Design review of a nanobody against a Paenibacillaceae carrier domain-containing protein

The target was a carrier domain-containing protein from Paenibacillaceae, possibly a single domain of it: MKMEKIQELKQFIVQVCTEKMNMDAPGEIDETAAVEAAYNLDSISMFELIVNLEEKYGLKVPDADIEKIGKMNVAELCAYLTGQTVGHE

The starting nanobody, numbered sequentially rather than by an antibody scheme, was: QWQLVESGGGLVQAGGSLRLSCTASGFNISISVMGWYRQTAGNEREWVALIASNGRTAYADSVKGRFTISRDNAKNTVYLQMNSLKPEDTAVYYCTARVRGRGGGYKTYWGQGTPVTVSS

Folding the sequences together gives this model.
Amino acid sequence: MKMEKIQELKQFIVQVCTEKMNMDAPGEIDETAAVEAAYNLDSISMFELIVNLEEKYGLKVPDADIEKIGKMNVAELCAYLTGQTVGHE
Amino acid sequence: QWQLVESGGGLVQAGGSLRLSCTASGFNISISVMGWYRQTAGNEREWVALIASNGRTAYADSVKGRFTISRDNAKNTVYLQMNSLKPEDTAVYYCTARVRGRGGGYKTYWGQGTPVTVSS
């Protein structure tokens, strides 16, 4: 279900922030806010998250989309990642 | 004590090239996200190029095709090759790293900066 994929994404973001970036990461966020704002990420942290998302979802984010991704909310990001996994298969 | 030391800046004519170096001490760059930022007077630092530990690179639109970030893990050094330089590239260039600290935390470190001036 679409909601399950959004929750999976949120859990993964928290895991990357806490385990890979050793940052505090809220389990509850304003889901209408941009991901970078909701999780308090700077540009380096956001790039590190993007690299982990590429590995998890089996895609490559074009450089032109890197700044756009941080501005997406979690639902938009989830749609981007699941719609961009055609090469994963 | 962790340190980033930039070198290679200077004065160059438009259309020329420079290679910046950033040597790290106190940590291993192979496990770090590293990058180059630049800053002009009165403005915020802006990212130029990033390289992840897995080798994934990214570039700002303004430099893509002209600048190349790379690293040499054996020398613990990251480079920025800057070709086809324009007066608009004039800035202080900063090396940065996001480093896993002792005790598991990450910190973002910055070098002192290396000035680049591109004359027309």

Every structure and outcome here reflects a computed prediction of the interface, not a laboratory measurement.

Trial 1 combined the binder swaps p.Leu50Asp in CDR2 and p.Gly104Glu in CDR3, and the modelled interface deteriorated sharply. Leu50 had rested against target Phe47, and the Gly104 backbone had hydrogen-bonded to target Asn22. The variant could not be placed reliably. A carboxylate beside a hydrophobic ring was a plausible cause, although neither swap was tested alone.

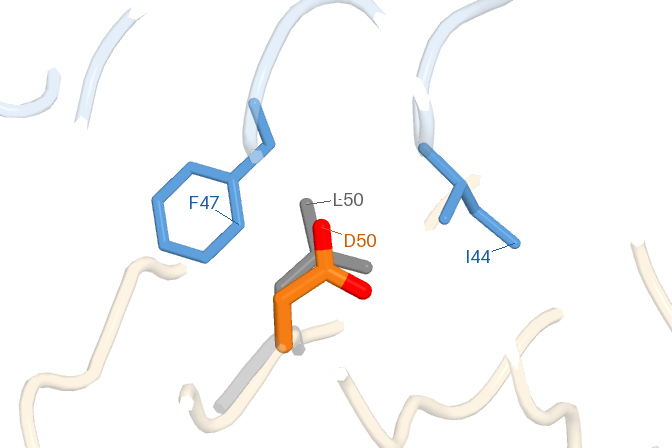
The p.Leu50Asp swap is overlaid on the earlier pose, with the old side chain gray, the new one orange, and target Ile44 and Phe47 blue. These views use one predicted model apiece and draw its polar contacts as dashes; only those that persist from model to model count as bonds in the text.

Trial 2, p.Arg98Phe in CDR3, gave a predicted loss. Arginine had formed a salt bridge with target Glu48 and hydrogen bonds to target Ser45 and the Met21 backbone, while touching Ile44. Phenylalanine kept only the Ile44 contact, suggesting that a bare ring engaged too little of this partly polar patch.

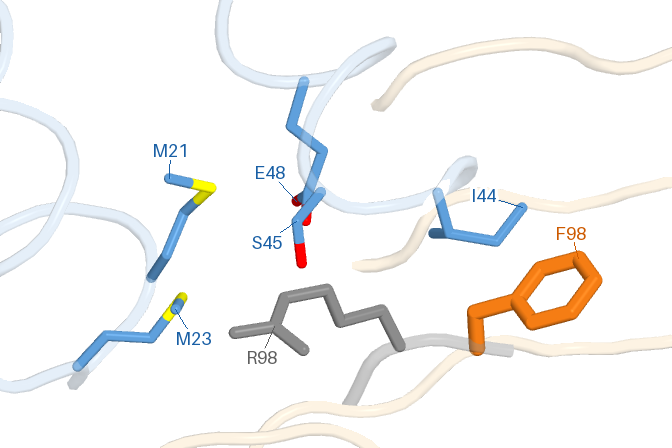
The p.Arg98Phe swap is shown with target Met21, Ile44, Ser45 and Glu48.

Trial 3 made p.Leu50Val, p.Asn54Tyr and p.Ala58Ser in CDR2 and was computed to be strongly unfavorable. Leu50 and Ala58 had both met target Phe47, and Asn54 had hydrogen-bonded to target Glu55. No dependable binding mode emerged. Thinner hydrophobic cover for Phe47 may have contributed, as may the bulk of the tyrosine.

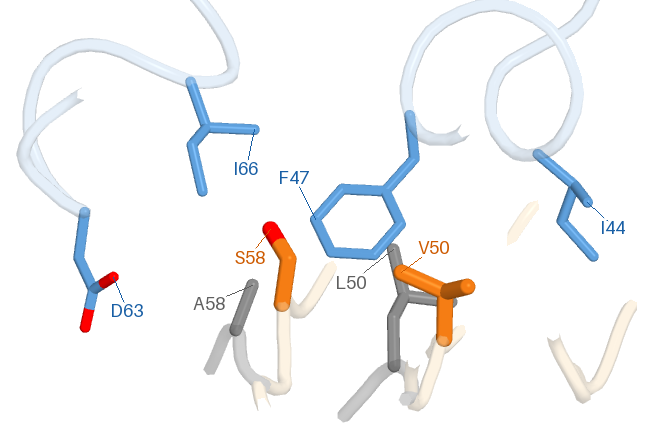
The swaps p.Ala58Ser and p.Leu50Val appear with target Ile44, Phe47, Asp63 and Ile66.

Trial 4 paired p.Ser32Gly in CDR1 with p.Gly105Pro in CDR3, and the modelled interface improved, so this variant replaced the starting design as the reference. Gly32 grazed target Glu48, whereas serine had lacked a steady partner. Position 105 lost a faint contact with target Asn22, which binder Arg100 now leaned against. An effect on loop shape seemed plausible, since glycine loosens a backbone and proline restricts it, but neither swap could be credited separately.

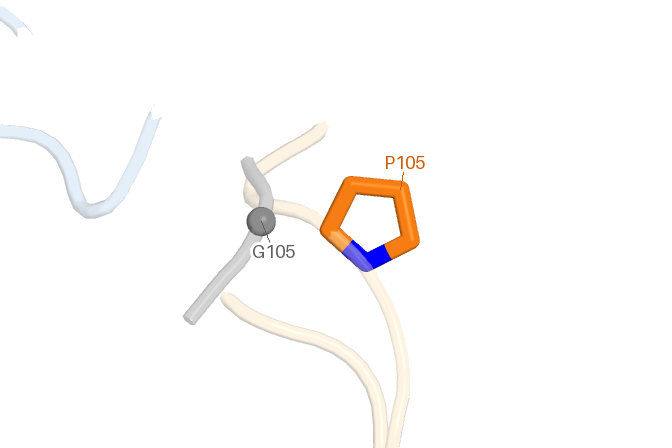
The p.Gly105Pro swap is shown with the old binder overlaid on the new pose and no target residue close enough to draw.

Trial 5, p.Arg100Gln in CDR3, was predicted to boost binding and was carried forward. Glutamine touched target Asn22 more lightly than arginine had, so the local contact did not explain the gain. Elsewhere, binder Trp47 settled against target Glu67, binder Thr108 met target Ile44, and binder Tyr106 formed a backbone-to-backbone hydrogen bond with target Met21. The smaller, neutral side chain may have let the loop seat better.

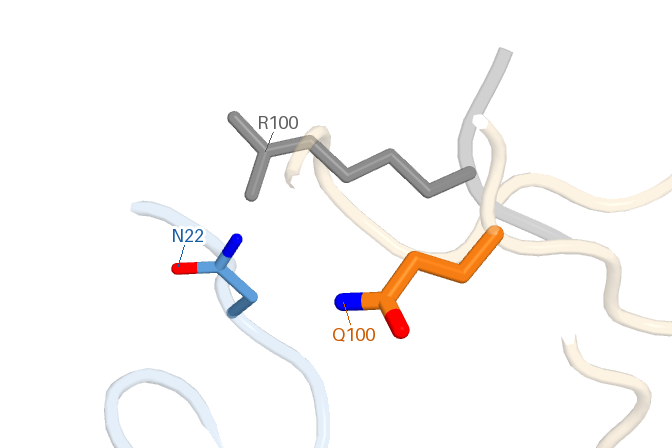
The p.Arg100Gln swap is drawn beside target Asn22.

Trial 6 introduced p.Asn54Asp and p.Arg56Val in CDR2, with a large predicted loss. Asn54 had only brushed target Val51. Arg56, however, had lain along target Phe47, Val51 and Lys60, formed salt bridges with Glu54 and Asp63, and hydrogen-bonded to the Val61 backbone. The variant's placement was uncertain. Valine lacks that reach and charge, and the added aspartate probably suited the acidic surroundings poorly.

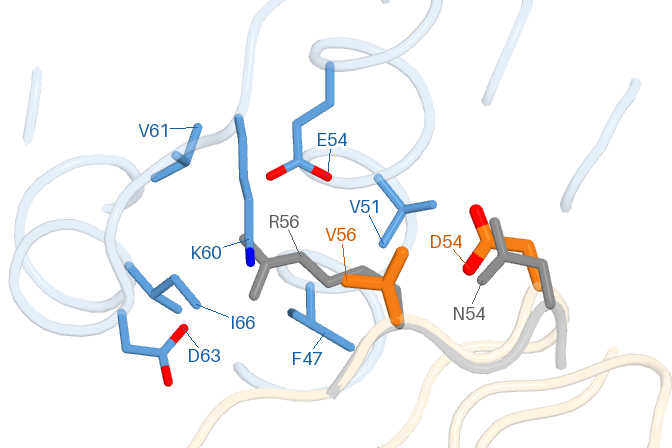
The swaps p.Arg56Val and p.Asn54Asp are overlaid on the earlier pose near target Phe47, Val51, Glu54 and Asp63.

Trial 7, p.Tyr106Lys in CDR3, left predicted binding about unchanged and was not kept. Lysine still touched target Met21, added a salt bridge to Glu48, and hydrogen-bonded to the Lys20 backbone. Binder Arg98 also regained its bridge to target Glu48. These gains were apparently offset by losing the backbone bond to target Met21 and the contact of binder Trp110 with target Ile44.

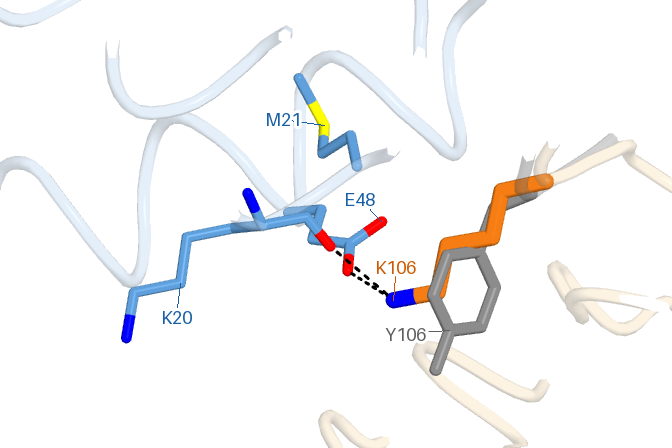
The p.Tyr106Lys swap is shown with target Lys20, Met21 and Glu48.

Trial 8 made p.Ala52Ile and p.Asn54Ile in CDR2, and the modelled interface deteriorated severely. Ala52 had skimmed target Phe47 and Val51, and Asn54 had skimmed Val51. No convincing complex was obtained. Although this target surface is hydrophobic, there may have been too little room for branched side chains.

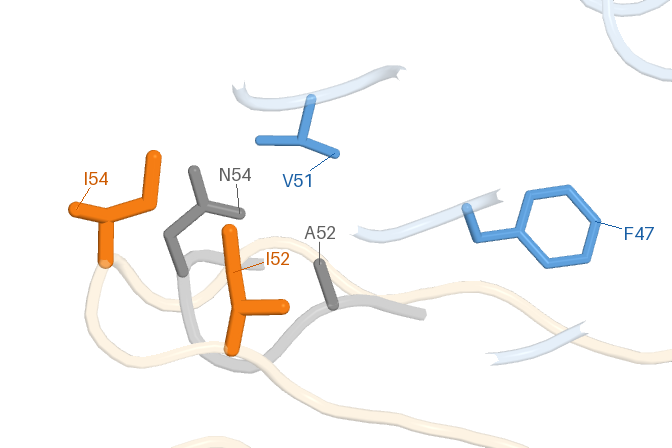
The swaps p.Ala52Ile and p.Asn54Ile appear with target Phe47 and Val51.

Trial 9 combined p.Leu50Val with p.Pro105Ile and p.Thr108Arg in CDR3 and was predicted to diminish binding greatly. Leu50 had contacted target Phe47, Pro105 had grazed target Met21 and Asn22, and Thr108 had hydrogen-bonded to target Asp42 while touching Ile44. Without a trustworthy new pose, lost packing, altered loop shape and crowding by arginine could not be told apart.

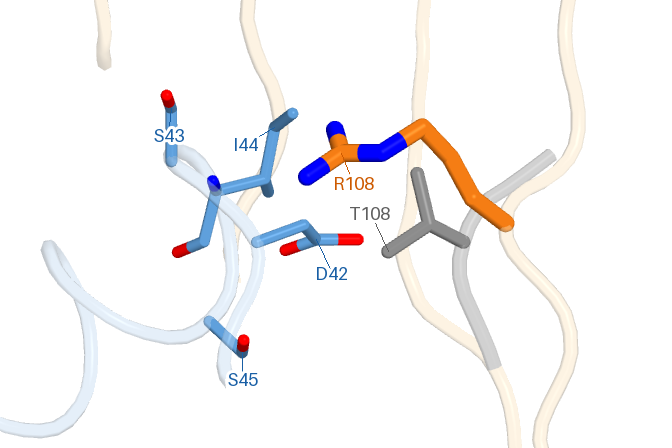
The p.Thr108Arg swap is overlaid on the earlier pose beside target Asp42, Ser43, Ile44 and Ser45.

Trial 10, comprising p.Leu50His, p.Arg56Ser and p.Gly104Asn, was computed to be highly unfavorable. Leu50 and Arg56 had both covered target Phe47, and the Gly104 backbone had bonded to target Asn22. The variant found no reliable position, perhaps because hydrophobic cover and the arginine's salt bridges were removed together.

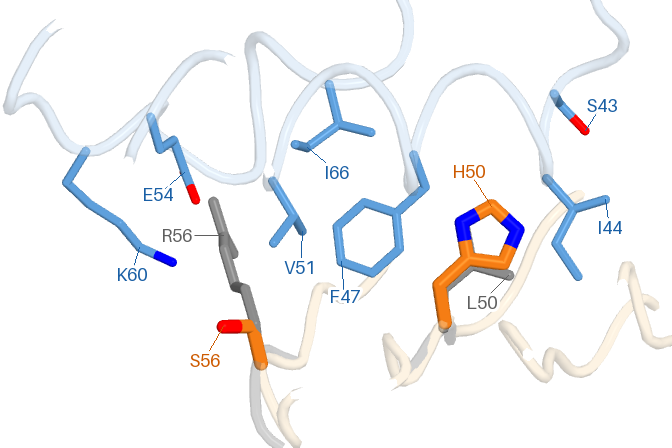
The swaps p.Arg56Ser and p.Leu50His are shown with target Ile44, Phe47, Val51 and Glu54.

Trial 11 paired p.Val33Pro in CDR1 with p.Thr96Gln in CDR3 and was computed to be neutral, so the reference stood. Proline kept valine's contacts with target Ile44 and Glu48 but lost Phe47. Glutamine stayed against target Ile44 and added a hydrogen bond to Asp42. The binder's framework residues Tyr37 and Trp47 gained contacts while its Tyr106 and Thr108 lost some, in what looked like an even exchange.

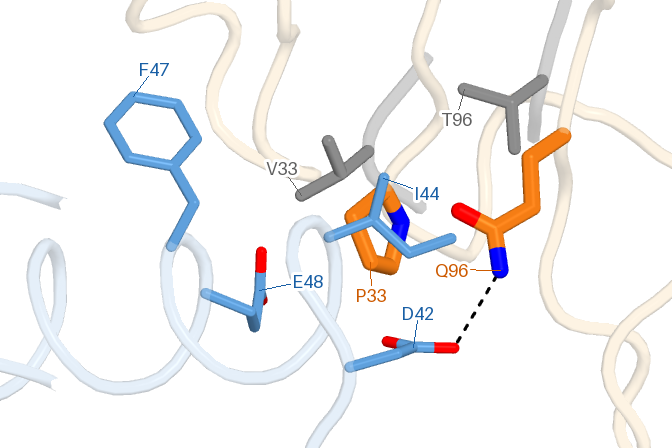
The swaps p.Val33Pro and p.Thr96Gln appear with target Asp42, Ile44, Phe47 and Glu48.

Trial 12, p.Thr57Ile in CDR2, made no appreciable difference to the modelled interface and was not adopted. Threonine had made glancing contact with target Phe47 and Asp63, and isoleucine with Asp63 alone, consistent with a peripheral position.

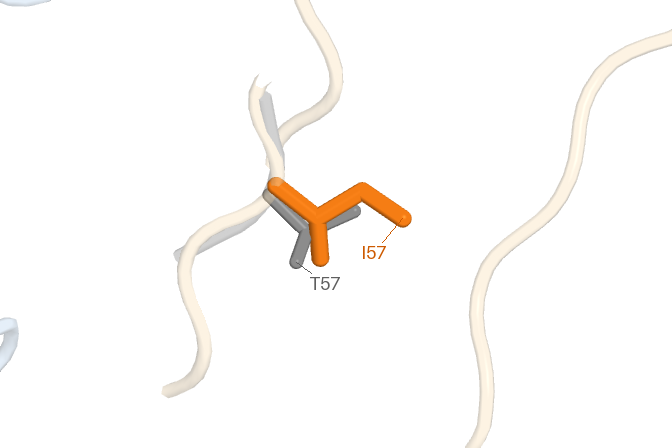
The p.Thr57Ile swap is shown with no target residue near enough to draw.

Trial 13 brought together p.Ile51Trp in CDR2, p.Arg56Ile and p.Arg98Met, giving a large predicted loss. Ile51 had scarcely reached target Phe47, and Arg98 had sat against target Ile44 and Ser45. The new complex could not be modelled with confidence. Losing the Arg56 salt bridges to target Glu54 and Asp63 was a likely factor, though the other swaps could also have mattered.

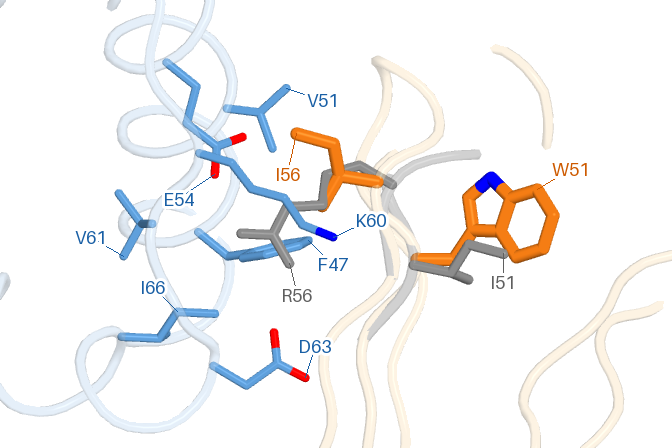
The swaps p.Arg56Ile and p.Ile51Trp are overlaid on the earlier pose near target Phe47, Val51, Glu54 and Asp63.

Trial 14 combined p.Thr57Ile, p.Arg98Tyr and p.Tyr106Lys, produced a predicted gain, and became the reference. Tyr98 retained arginine's contacts with target Ile44 and Ser45 and extended to Met21 and Glu48. Lys106 again paired with target Glu48 and the Lys20 backbone, this time preserving the backbone bond to Met21. Ile57 remained marginal, and binder Ala52 closed onto target Phe47. The swaps at 57 and 106 had each been neutral alone, which pointed to Tyr98 or to cooperation among them, but the tyrosine was never tested by itself. Its hydroxyl may suit this partly polar patch better than phenylalanine's bare ring, although trial 2 used a different background.

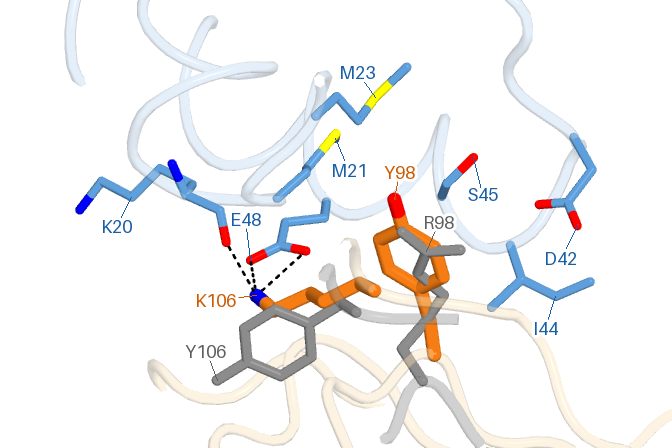
The swaps p.Arg98Tyr and p.Tyr106Lys are shown with target Lys20, Met21, Ile44, Ser45 and Glu48.

Trial 15, p.Gln100Leu, was predicted to diminish binding. Glutamine had rested on target Asn22, whereas leucine lay against Glu48. CDR3 gained hydrogen bonds to the target backbone, but binder Val33, Tyr37 and Arg56 lost their packing against target Phe47, Ile44 and Lys60, respectively. Together with trial 5, this suggested a preference for a polar, uncharged residue at position 100.

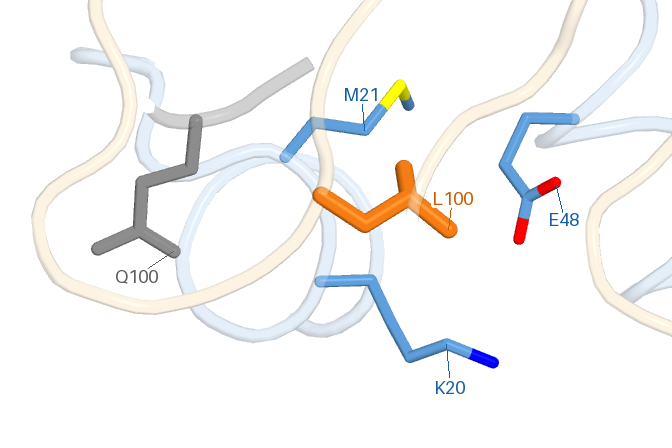
The p.Gln100Leu swap appears near target Lys20, Met21 and Glu48, with the old binder overlaid on the new pose.

Trial 16 made p.Leu50Asp and p.Arg56Thr, and the modelled interface deteriorated drastically. Both original residues had covered target Phe47, and no credible arrangement was found for the variant. Adding an acid while removing the partner of target Glu54 and Asp63 probably spoiled both packing and charge complementarity.

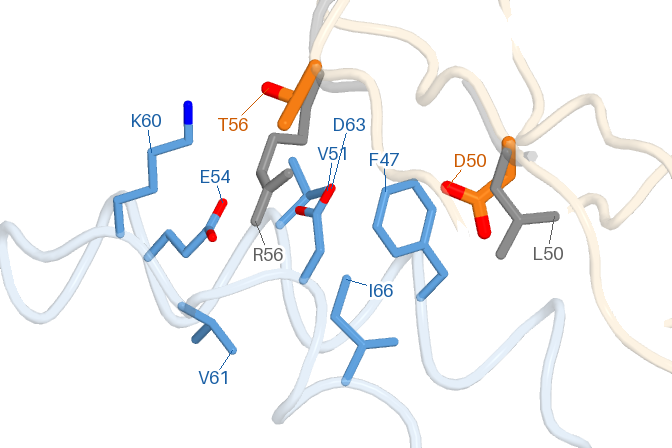
The swaps p.Arg56Thr and p.Leu50Asp are overlaid on the earlier pose with target Phe47, Val51, Glu54 and Asp63.

Trial 17, p.Ala52Ile with p.Tyr98Ile, was computed to be strongly unfavorable. Ala52 had fitted against target Phe47, and Tyr98 had spanned target Met21, Ile44, Ser45 and Glu48. The new pose was too uncertain to interpret. Crowding at 52 would agree with trial 8, but losing the broad tyrosine ring could equally have contributed.

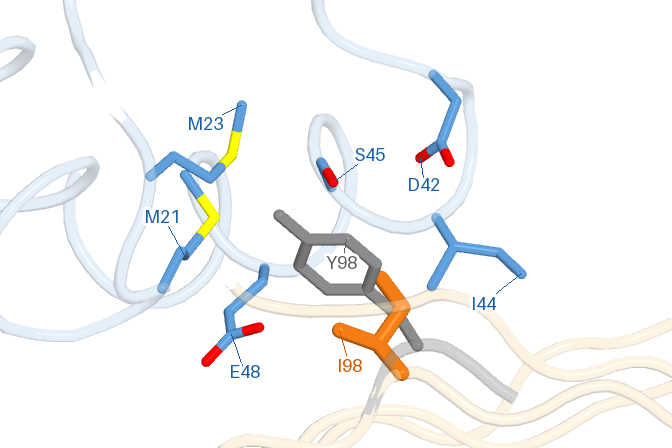
The p.Tyr98Ile swap is drawn with target Met21, Ile44, Ser45 and Glu48.

Trial 18 paired p.Arg56Gly with p.Thr96Gln and gave a large predicted loss. Of the arginine's salt bridges, hydrogen bond and packing, only a faint touch on target Phe47 survived. Gln96 met target Ile44 as threonine had. Because p.Thr96Gln had been tolerated in trial 11, removal of Arg56 was the likelier cause.

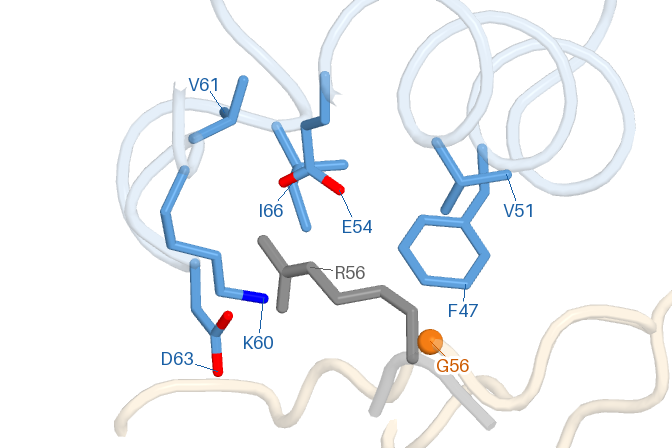
The p.Arg56Gly swap is shown with target Phe47, Val51, Glu54, Val61 and Asp63.

The best design was the reference from trial 14, carrying p.Ser32Gly, p.Thr57Ile, p.Arg98Tyr, p.Arg100Gln, p.Gly105Pro and p.Tyr106Lys. Its interface was confidently modelled and represented a large predicted gain over the start.

Its sequence was: QWQLVESGGGLVQAGGSLRLSCTASGFNISIGVMGWYRQTAGNEREWVALIASNGRIAYADSVKGRFTISRDNAKNTVYLQMNSLKPEDTAVYYCTAYVQGRGGPKKTYWGQGTPVTVSS

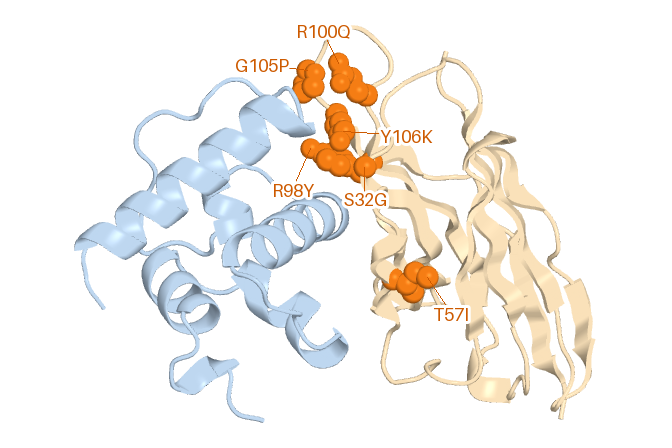
The final complex is shown with the target pale blue, the binder pale orange, and side chains that differ from the start as orange spheres.

Overall, the predictions favored a binder that covered target Ile44 and Phe47 with close-fitting side chains and met the surrounding acids with positive charges. Around target Phe47, that meant hydrophobic binder Leu50, small Ala52 and Ala58, and especially Arg56, long enough to lie across the patch and pair with target Glu54 and Asp63. Target Ile44 was enclosed by binder Val33, Tyr37, Thr96, Tyr98, Thr108 and Trp110. In CDR3, the predictions favored Tyr98 together with Lys106 facing target Met21 and Glu48, neutral polar Gln100 by target Asn22, and Pro105 as introduced alongside Gly32 in CDR1. Binder positions 33, 57 and 96 tolerated some change.

The predictions disfavored phenylalanine at binder position 98 and leucine at 100. Every variant that replaced Arg56 or Leu50, or put isoleucine at 52, suffered a large predicted loss. Those swaps always came with others, so their individual costs remained inferred, but they were the clearest ones to avoid.